# Antibody Fv swaps against a Mucorales YCII-related protein

The target was a YCII-related domain-containing protein from Mucorales fungi, possibly a single domain of the full protein.

Target sequence: MNRAKDMVKKQFLVVIRDFKDPECIQRRMAARPKHLEMAQNSHPDYIVCGGAIFDSHETRKMVGSAMICQAESEDELRQKIAQDPYVLGKVWESWDVYPYRNAIGLKELEQQPV

Starting antibody Fv: VH: EVQLVQSGAEVKKPGESLRISCKGSGYRSTILVISWVRQMPGKGLEWMGRIFILDGFTNYSPSFQGHVTLSADKSISTAYLQWSSLKASDTAIYYCARERYDGDSYSASWGQGTLVTVSS VL: DIQMTQSPSSLSASVGDRVTITCRASQSIGNDLNWYQQKPGKAPKLLIYAASNLQSGVPSRFSGRLSGTDFTLTISSLQPEDFATYYCQQEYGTTYTFGQGTKVEIK

Backbone model:
């Protein structure tokens, strides 16, 4: 039995769009302390890196999020996203999930030997 | 448990600049959000603003917007409150406070306060 | 900006009395309200979060309640260590506010 490697995680790129109503930024900033604490507590096992998407570098209004995540499956990942404080707080409207493999720059994404 | 340790008391003159600090310490203490709170002598608590340590984003109370600057150095888990030109009316105790969420639980930790005295 | 109107500004009470302090929010804030206790020369101490949840280590004589935009803190049987100033604080949205405070003094 090789239990130590049954839990090898897959990597995903997640690109997220906020709701577009003018009150969304208020909801985002209200939920942000909970979201960041959850993200920090799940780093690097679930969220390897992440940040806000701005409408521009000049105005820096947050309009979405991008994350590199780990999970055993896309279904597990989507379940975790659905429980995010930003989903529960009606900040995140939609998200695209891409199978991902990191090539450079993030040591936390290196695969462990199986 | 997180401890917030603030810089020591300050005696300043009107027109001088000042930066005071709030440093987090503790085993699990990546501090994410710090609020600053003013208490003028004999008065109540006034929320000044908050800063997200990880990326430096701030929200200010309208009463303090443009009058103080919040900043942070995430590498040393430290938040700063800064004045470019102090006034006598800035004489007060200044607290930093940290909010923490753990599932459905919430807690708040407070620094010991920094007395700032501004007089000619 | 959300205003928190706290009353009374002060009260005198005896050990054993039931004490009630109120805050009214200028708009709906759900249950995003905390209650703090502050003694002279000390930092505030969190008593109640989310309007009605007792912080760990806080005596059960403290309780919180909300109805609409009205929030109450109740001390069911005042103890000598409860003589302090109490503040509500809203945490709705991005800018927080405190009530003006209620000083509870020994009669």
């Amino acid at each position: 039995m090789n239990r130590a490697k049954d839990m090898v995680k897959k990597q995903f790129l997640v690109v997220i769009r906020d709701f577009k109503d003018p009150e969304c930024i208020q909801r985002r900033m209200a939920a942000r302390p909970k979201h960041l604490e959850m993200a920090q507590n799940s780093h690097p096992d679930y969220i390897v890196c992440g940040g806000a998407i701005f409408d521009s570098h000049e105005t820096r209004k947050m309009v979405g999020s991008a994350m590199i995540c780990q999970a055993e499956s896309e279904d597990e990942l989507r379940q975790k996203i659905a429980q995010d404080p930003y989903v529960l707080g009606k900040v995140w409207e939609s998200w695209d999930v891409y199978p991902y493999r990191n090539a450079i720059g993030l040591k936390e994404l290196e695969q462990q030997p199986v | 448990e997180v401890q917030l340790v603030q810089s020591g008391a300050e005696v300043k003159k009107p027109g001088e600049s000042l930066r005071i600090s709030c440093k987090g310490s503790g085993y699990r203490s990546t501090i994410l959000v710090i609020s600053w709170v003013r208490q003028m002598p004999g008065k109540g608590l006034e929320w000044m603003g908050r800063i997200f340590i990880l990326d430096g984003f701030t929200n200010y109370s309208p009463s303090f917007q443009g009058h103080v600057t919040l900043s942070a150095d995430k590498s040393i888990s430290t938040a700063y409150l800064q004045w470019s030109s102090l006034k006598a009316s800035d004489t007060a105790i200044y607290y930093c406070a940290r909010e923490r969420y753990d599932g459905d639980s919430y807690s708040a930790s407070w620094g010991q306060g920094t007395l700032v005295t501004v007089s000619s | 900006d959300i205003q928190m109107t706290q009353s009374p500004s002060s009260l005198s009470a005896s050990v054993g009395d039931r004490v009630t302090i109120t805050c009214r929010a200028s708009q709906s804030i759900g249950n995003d309200l905390n209650w703090y206790q502050q003694k002279p020369g000390k930092a505030p101490k969190l008593l109640i979060y989310a309007a009605s949840n007792l912080q760990s280590g806080v005596p059960s004589r403290f309780s919180g309640r909300l109805s609409g935009t009205d929030f109450t803190l109740t001390i069911s049987s005042l103890q000598p260590e409860d003589f302090a100033t109490y503040y509500c604080q809203q945490e709705y949205g991005t800018t927080y506010t405190f009530g003006q405070g209620t000083k509870v003094e020994i009669k």

The site was a helical surface where nonpolar Met29, Ala30, Pro33 and Leu36 lay among charged Arg32, Lys34 and Glu37, flanked by Gln26 and Gln40. Target residues have no prefix here, while H: and L: mark the binder's heavy and light chains, each numbered sequentially. All structures and outcomes came from computational prediction, so real molecules might behave differently.

Each trial modified the parent, meaning the best design up to that point.

## Trial 1: H:arginine 50 to lysine, H:tyrosine 101 to phenylalanine, L:glycine 93 to alanine

These swaps ranked worse than the starting design. In that parent, H:Arg50 hydrogen-bonded to the Met29 backbone, H:Tyr101 lay against Pro33 and Lys34, and L:Gly93 grazed Gln26 and Ala30. The variant could not be placed reliably. Lysine's shorter reach, the missing hydroxyl or the added methyl could each have mattered.

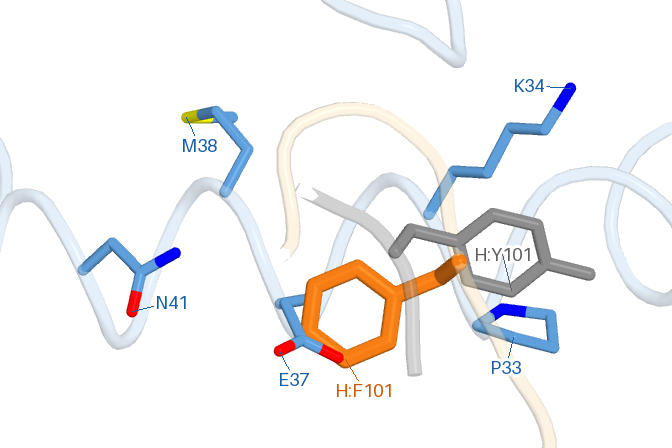
H:tyrosine 101 to phenylalanine, overlaid on the parent's pose near Pro33, Lys34 and Glu37, with the old side chain gray, the new orange and target residues blue. In every panel, a dashed line is a polar contact in that particular model; only those that persist from model to model count as bonds in the text.

## Trial 2: H:aspartate 55 to phenylalanine, L:glycine 93 to tyrosine

Predicted binding was far weaker. H:Asp55 had formed a salt bridge with Arg32, which phenylalanine cannot do, and tyrosine added a large ring where L:Gly93 had sat close to Gln26 and Ala30. With no dependable pose, lost charge pairing and crowding were only plausible explanations.

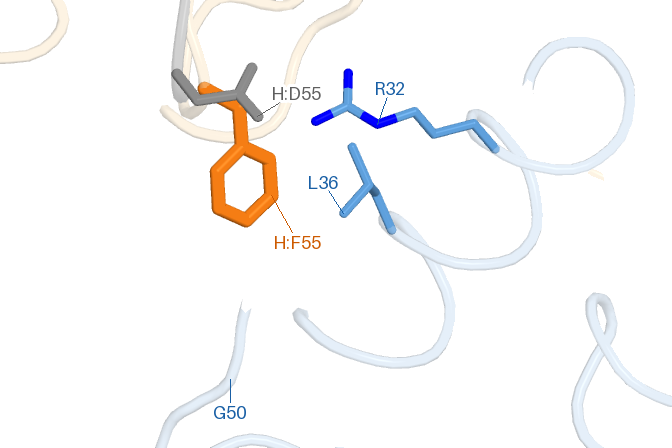
H:aspartate 55 to phenylalanine on the parent's pose, with Arg32 and Leu36.

## Trial 3: H:arginine 28 to lysine, H:arginine 50 to leucine, H:arginine 100 to glutamate

The result was a much poorer predicted binder, with no trustworthy pose. H:Arg28 had lacked a consistent contact, but H:Arg50 had bonded to the Met29 backbone and H:Arg100 had paired with Glu37. A leucine side chain cannot donate that hydrogen bond, and glutamate may have repelled Glu37.

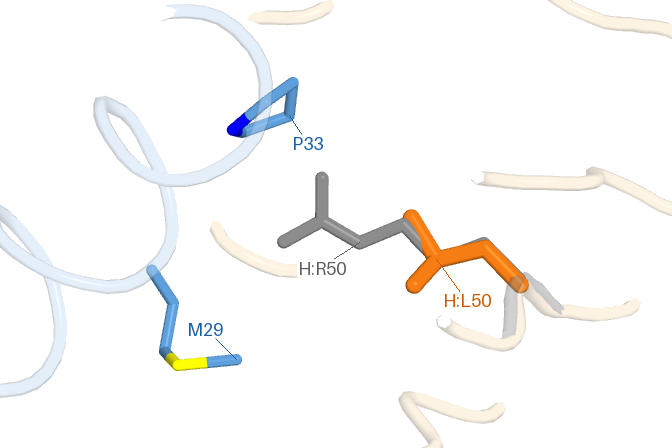
H:arginine 50 to leucine on the parent's pose, beside Met29 and Pro33.

## Trial 4: H:leucine 32 to isoleucine, H:arginine 50 to serine, H:phenylalanine 52 to isoleucine

This combination ranked far worse. H:Leu32 had rested on Leu36, Glu37 and Gln40, while H:Phe52 covered Arg32, Pro33 and Leu36. Isoleucine branches close to the backbone and may have fitted neither spot, and serine was probably too short for H:Arg50's bond to Met29. The variant's placement was uncertain.

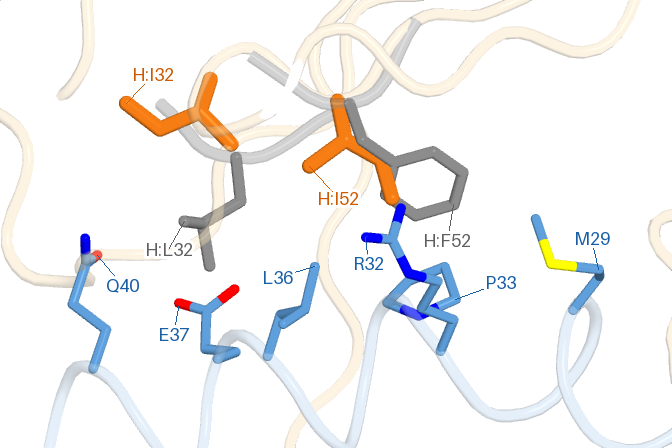
H:phenylalanine 52 and H:leucine 32, each to isoleucine, on the parent's pose near Arg32, Pro33, Leu36 and Glu37.

## Trial 5: H:valine 33 to isoleucine, H:aspartate 55 to histidine

Predicted affinity was much lower. Isoleucine added bulk where H:Val33 already met Pro33, and histidine removed the negative charge that H:Asp55 had offered Arg32. Either could have hurt, and no reliable pose emerged to distinguish them.

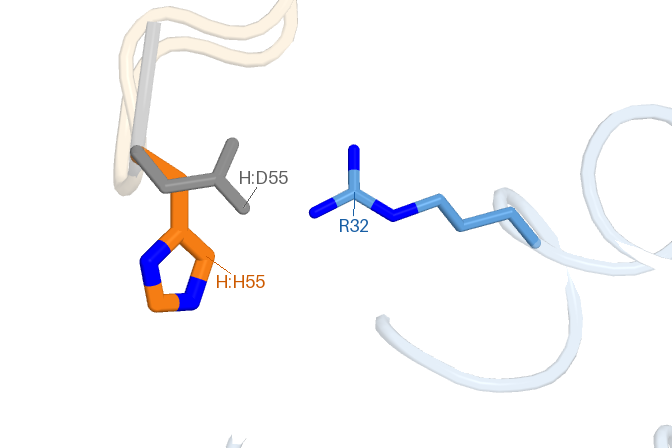
H:aspartate 55 to histidine on the parent's pose, next to Arg32.

## Trial 6: H:valine 33 to threonine, H:leucine 54 to valine, L:glutamate 91 to histidine

The variant ranked better, and all three swaps were carried forward. H:Thr33, similar in shape to valine but more polar, touched Pro33 more lightly. H:Val54 just reached Leu36, where leucine had made no consistent contact, and neither L:Glu91 nor L:His91 engaged the target steadily. Elsewhere, L:Thr94 gained a hydrogen bond to Gln26, so the benefit may have been indirect.

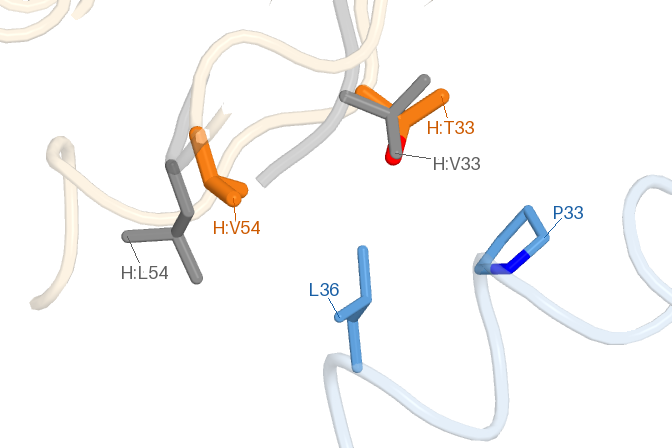
H:leucine 54 to valine and H:valine 33 to threonine, with Pro33 and Leu36.

## Trial 7: H:phenylalanine 57 to asparagine, H:arginine 100 to isoleucine, L:glycine 93 to lysine

Together these were predicted to be very damaging. In the new parent, H:Phe57 leaned on the target's Phe54 and Met62, while H:Arg100 only brushed Glu37 and L:Gly93 skimmed Ala30. The swaps removed an aromatic surface and a complementary charge and put a long cation near Ala30. Without a credible pose, the cause stayed open.

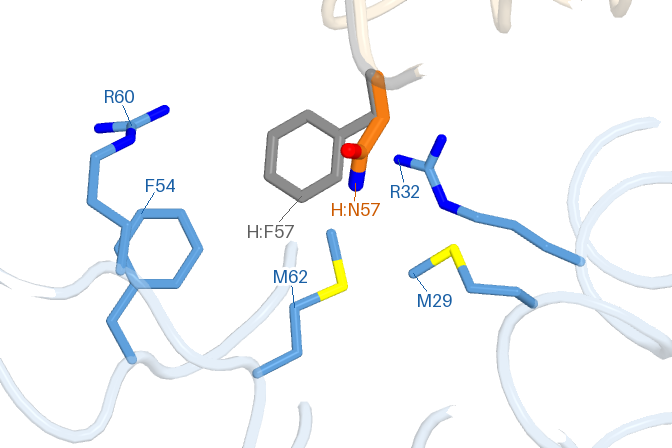
H:phenylalanine 57 to asparagine on the parent's pose, near the target's Arg32, Phe54 and Met62.

## Trial 8: H:phenylalanine 57 to glutamine, L:tyrosine 92 to serine, L:threonine 94 to isoleucine

Predicted binding was stronger, making this the parent. L:Ile94 gave up threonine's hydrogen bond to Gln26 but packed against Ala30 as well as Gln26 and Met29, plausibly a better match for that largely nonpolar patch.

H:Gln57 traded the ring's contacts with Phe54 and Met62 for light ones with Met29, Arg32 and Met62. L:Ser92, like the tyrosine, had no stable contact. The unchanged H:Asp104 also gained a salt bridge to Lys34, and no single swap could be credited.

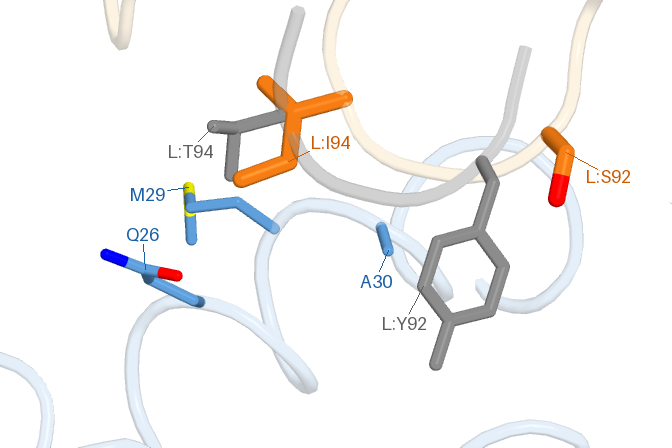
L:threonine 94 to isoleucine and L:tyrosine 92 to serine, with Gln26, Met29 and Ala30.

## Trial 9: H:isoleucine 53 to phenylalanine, H:aspartate 102 to serine

This pair was predicted to be advantageous and was kept. Neither position held a steady target contact before or after, so their own contacts did not explain the gain. H:Gln57 acquired a hydrogen bond to Arg32 while H:Arg50 lost its bond to the Met29 backbone, perhaps because the loops settled differently.

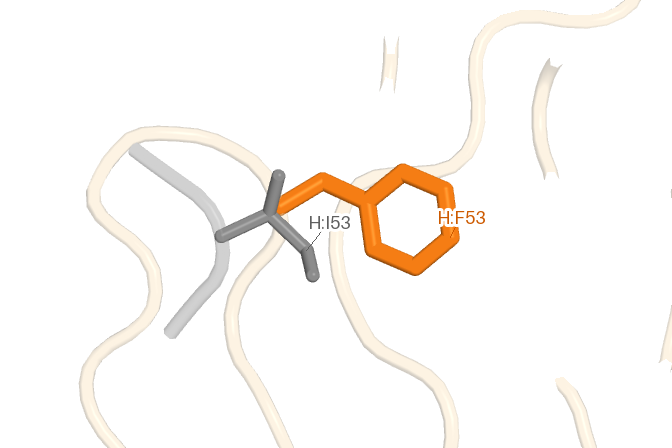
H:isoleucine 53 to phenylalanine, with no target residue near enough to show.

## Trial 10: H:leucine 32 to isoleucine, H:tyrosine 101 to glutamate

The design ranked far worse than its parent. H:Ile32 lost leucine's contacts with Glu37 and Gln40. H:Tyr101 had spanned Pro33, Lys34 and Glu37, whereas glutamate only grazed Lys34, Glu37 and Asn41.

The binder shifted, separating H:Gln57 from Arg32. New contacts, including a salt bridge from L:Asp32 to Lys34 and the restored H:Arg50 bond to Met29, apparently could not replace the lost packing.

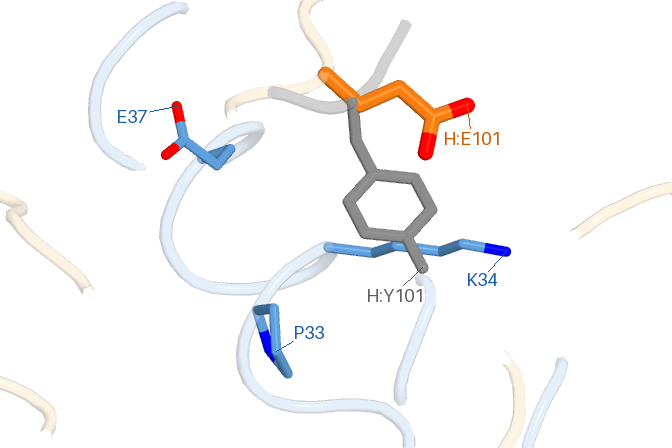
H:tyrosine 101 to glutamate, with Pro33, Lys34 and Glu37.

## Trial 11: H:valine 54 to isoleucine, H:glutamate 99 to proline, H:arginine 100 to glutamate

These swaps gave much lower predicted affinity. The salt bridge from H:Arg100 to Glu37 disappeared, as expected when opposite charges become like charges. H:Pro99 lost glutamate's faint contact with Glu37 and may have constrained the loop, while H:Ile54 still brushed Arg32 but no longer Leu36. Packing of H:Leu32 on Glu37 and H:Gln57 on Arg32 also went, although L:Asp32 and L:His91 formed new bonds to Lys34.

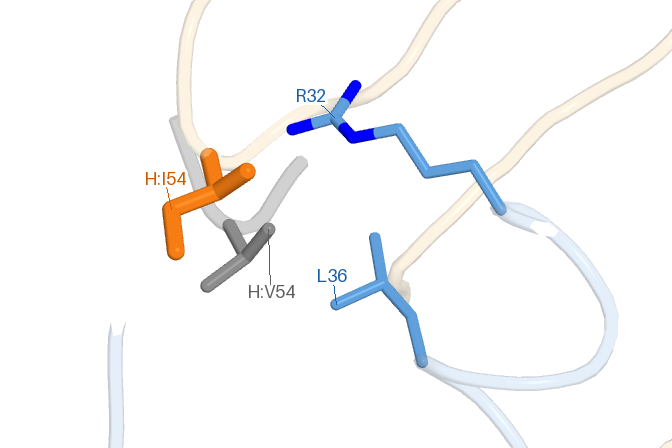
H:valine 54 to isoleucine, with Arg32 and Leu36.

## Trial 12: H:phenylalanine 52 to leucine, H:aspartate 55 to tyrosine, H:glycine 103 to tyrosine

This was a far poorer predicted binder, and its pose was unresolved. The swaps took away two partners of Arg32: the H:Asp55 charge and the H:Phe52 ring, which had also covered Pro33 and Leu36. Replacing flexible H:Gly103, previously just touching Lys34, might also have distorted its loop.

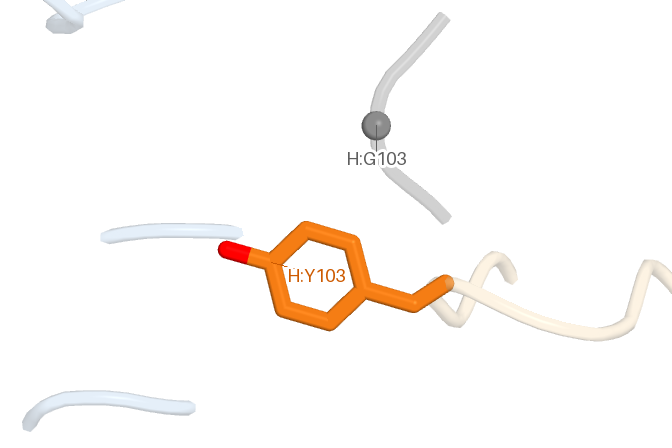
H:glycine 103 to tyrosine on the parent's pose, with no target residue within drawing distance.

## Trial 13: H:threonine 30 to serine, H:aspartate 55 to glutamine, H:glutamine 57 to tryptophan

Predicted binding became much weaker, and the Fv adopted a different pose. H:Asp55 and H:Gln57 had both bonded to Arg32. Now H:Gln55 bonded to the Leu88 backbone, H:Trp57 lay against Lys34, Pro85 and Leu88, and H:Ser30 lost threonine's slight contact with Gln40. The polar grip on Arg32 had probably helped to orient the binder.

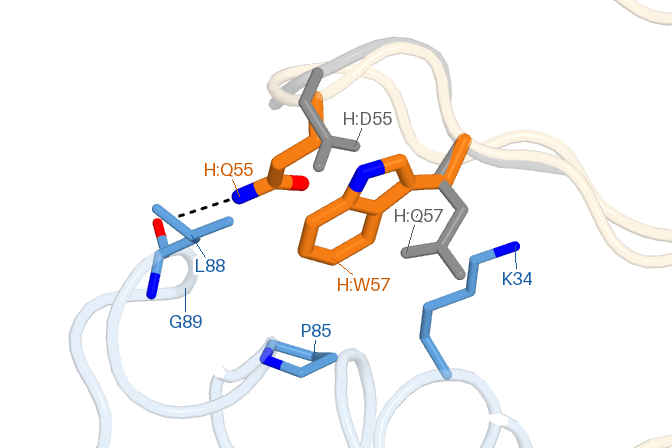
H:glutamine 57 to tryptophan and H:aspartate 55 to glutamine, with the parent overlaid on the variant's pose near Lys34, Pro85 and Leu88.

## Trial 14: H:threonine 30 to leucine, H:arginine 50 to glutamine, H:tyrosine 101 to methionine

The set was predicted to be strongly damaging. H:Leu30 and H:Gln50 kept their predecessors' marginal contacts with Gln40 and Pro33, respectively. H:Met101 made a backbone hydrogen bond with Glu37 but did not reproduce tyrosine's packing across Pro33, Lys34 and Glu37. The pose shifted and L:Asp32 paired with Lys34. Loss of the flat ring seemed the likeliest cost.

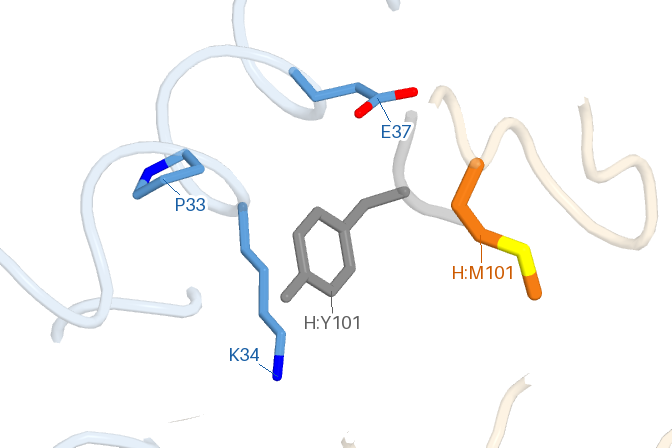
H:tyrosine 101 to methionine, beside Pro33, Lys34 and Glu37.

## Trial 15: H:phenylalanine 52 to aspartate, H:aspartate 55 to glutamine, H:arginine 100 to lysine

The variant ranked much worse. H:Asp52 took over the salt bridge to Arg32, and H:Gln55 hydrogen-bonded to it. Leu36 stayed covered by H:Asp52 and now H:Val54, but the ring's packing on Arg32 and Pro33 was gone. H:Lys100 scarcely reached Glu37, where arginine had formed a salt bridge. Matching charges alone appeared to be insufficient.

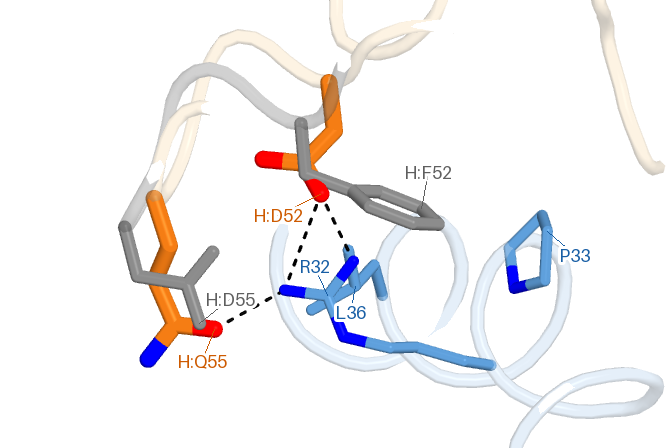
H:phenylalanine 52 to aspartate and H:aspartate 55 to glutamine, with Arg32, Pro33 and Leu36.

## Trial 16: H:phenylalanine 52 to aspartate, H:arginine 100 to asparagine, H:tyrosine 101 to leucine

Predicted affinity came out far lower. H:Asp52 again paired with Arg32 and met Leu36 while losing Pro33, and neutral H:Asn100 could not keep the salt bridge to Glu37. H:Leu101 still lay on Pro33 and Lys34, but met Glu37 through a backbone hydrogen bond instead of packing.

In the shifted pose H:Leu32 also left Glu37. Gains such as H:Tyr106 against Asn41 seemingly did not compensate.

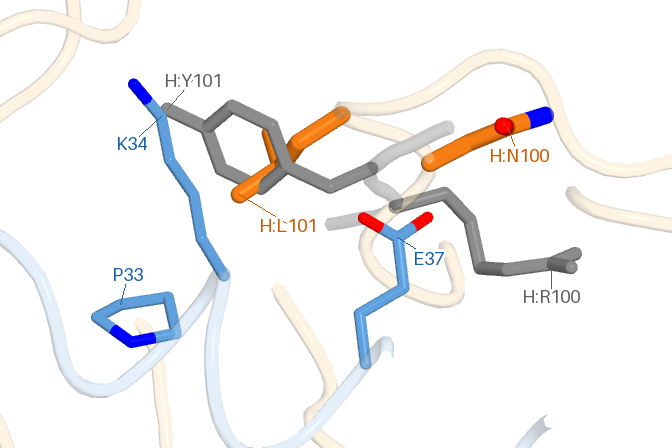
H:tyrosine 101 to leucine and H:arginine 100 to asparagine, with Pro33, Lys34 and Glu37.

## Trial 17: H:leucine 32 to isoleucine, H:valine 54 to leucine, L:isoleucine 94 to threonine

These swaps, two of them reversions, made a much poorer predicted binder. H:Ile32 lost Glu37 and Gln40, as in trial 10, suggesting that the position of leucine's branch mattered. L:Thr94 kept Met29 and Ala30 but lost Gln26. H:Leu54 sat more fully on Leu36, and H:Ile31 and H:Arg50 gained contacts, but the pose moved and H:Gln57 released Arg32.

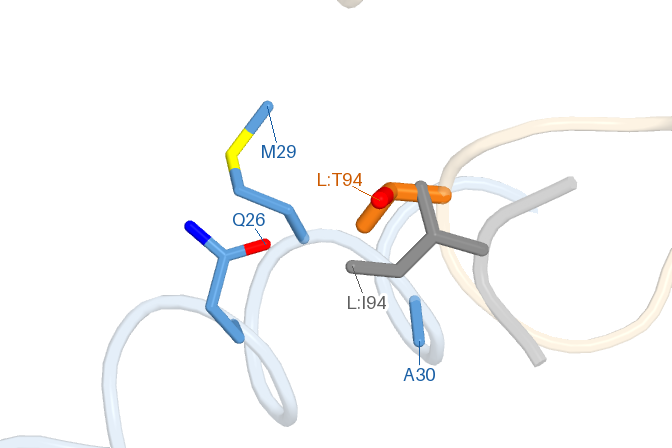
L:isoleucine 94 to threonine, with Gln26, Met29 and Ala30.

## The final design and what the target wants

The best design came from trial 9 and ranked far better than the start, with a confidently predicted interface. It carried H:Thr33, H:Phe53, H:Val54, H:Gln57, H:Ser102, L:His91, L:Ser92 and L:Ile94.

Final sequence: VH: EVQLVQSGAEVKKPGESLRISCKGSGYRSTILTISWVRQMPGKGLEWMGRIFFVDGQTNYSPSFQGHVTLSADKSISTAYLQWSSLKASDTAIYYCARERYSGDSYSASWGQGTLVTVSS VL: DIQMTQSPSSLSASVGDRVTITCRASQSIGNDLNWYQQKPGKAPKLLIYAASNLQSGVPSRFSGRLSGTDFTLTISSLQPEDFATYYCQQHSGITYTFGQGTKVEIK

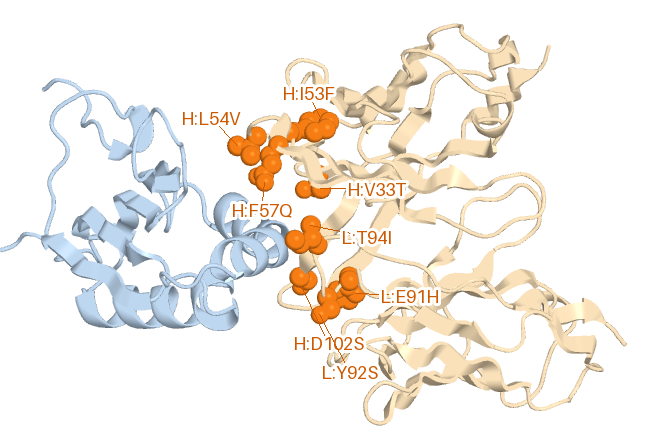
The final complex, with the target pale blue, the binder pale orange and side chains that differ from the start as orange spheres.

The predictions favored two aromatic rings around Pro33: H:Phe52 toward Arg32 and Leu36, and H:Tyr101 toward Lys34 and Glu37. Aliphatic side chains covered the ends of the site, with H:Leu32 on Glu37 and Gln40, and L:Ile94 on Gln26, Met29 and Ala30. Each charge had a partner: H:Asp55, supported by polar H:Gln57, for Arg32; H:Asp104 for Lys34; and H:Arg100 for Glu37.

They disfavored designs that removed either ring, replaced H:Asp55 or H:Arg100, or exchanged H:Leu32 for isoleucine, even when new contacts formed elsewhere. Swaps always came in groups, so each positional preference remained an inference. Every predicted gain, however, left those five residues in place and changed the positions around them.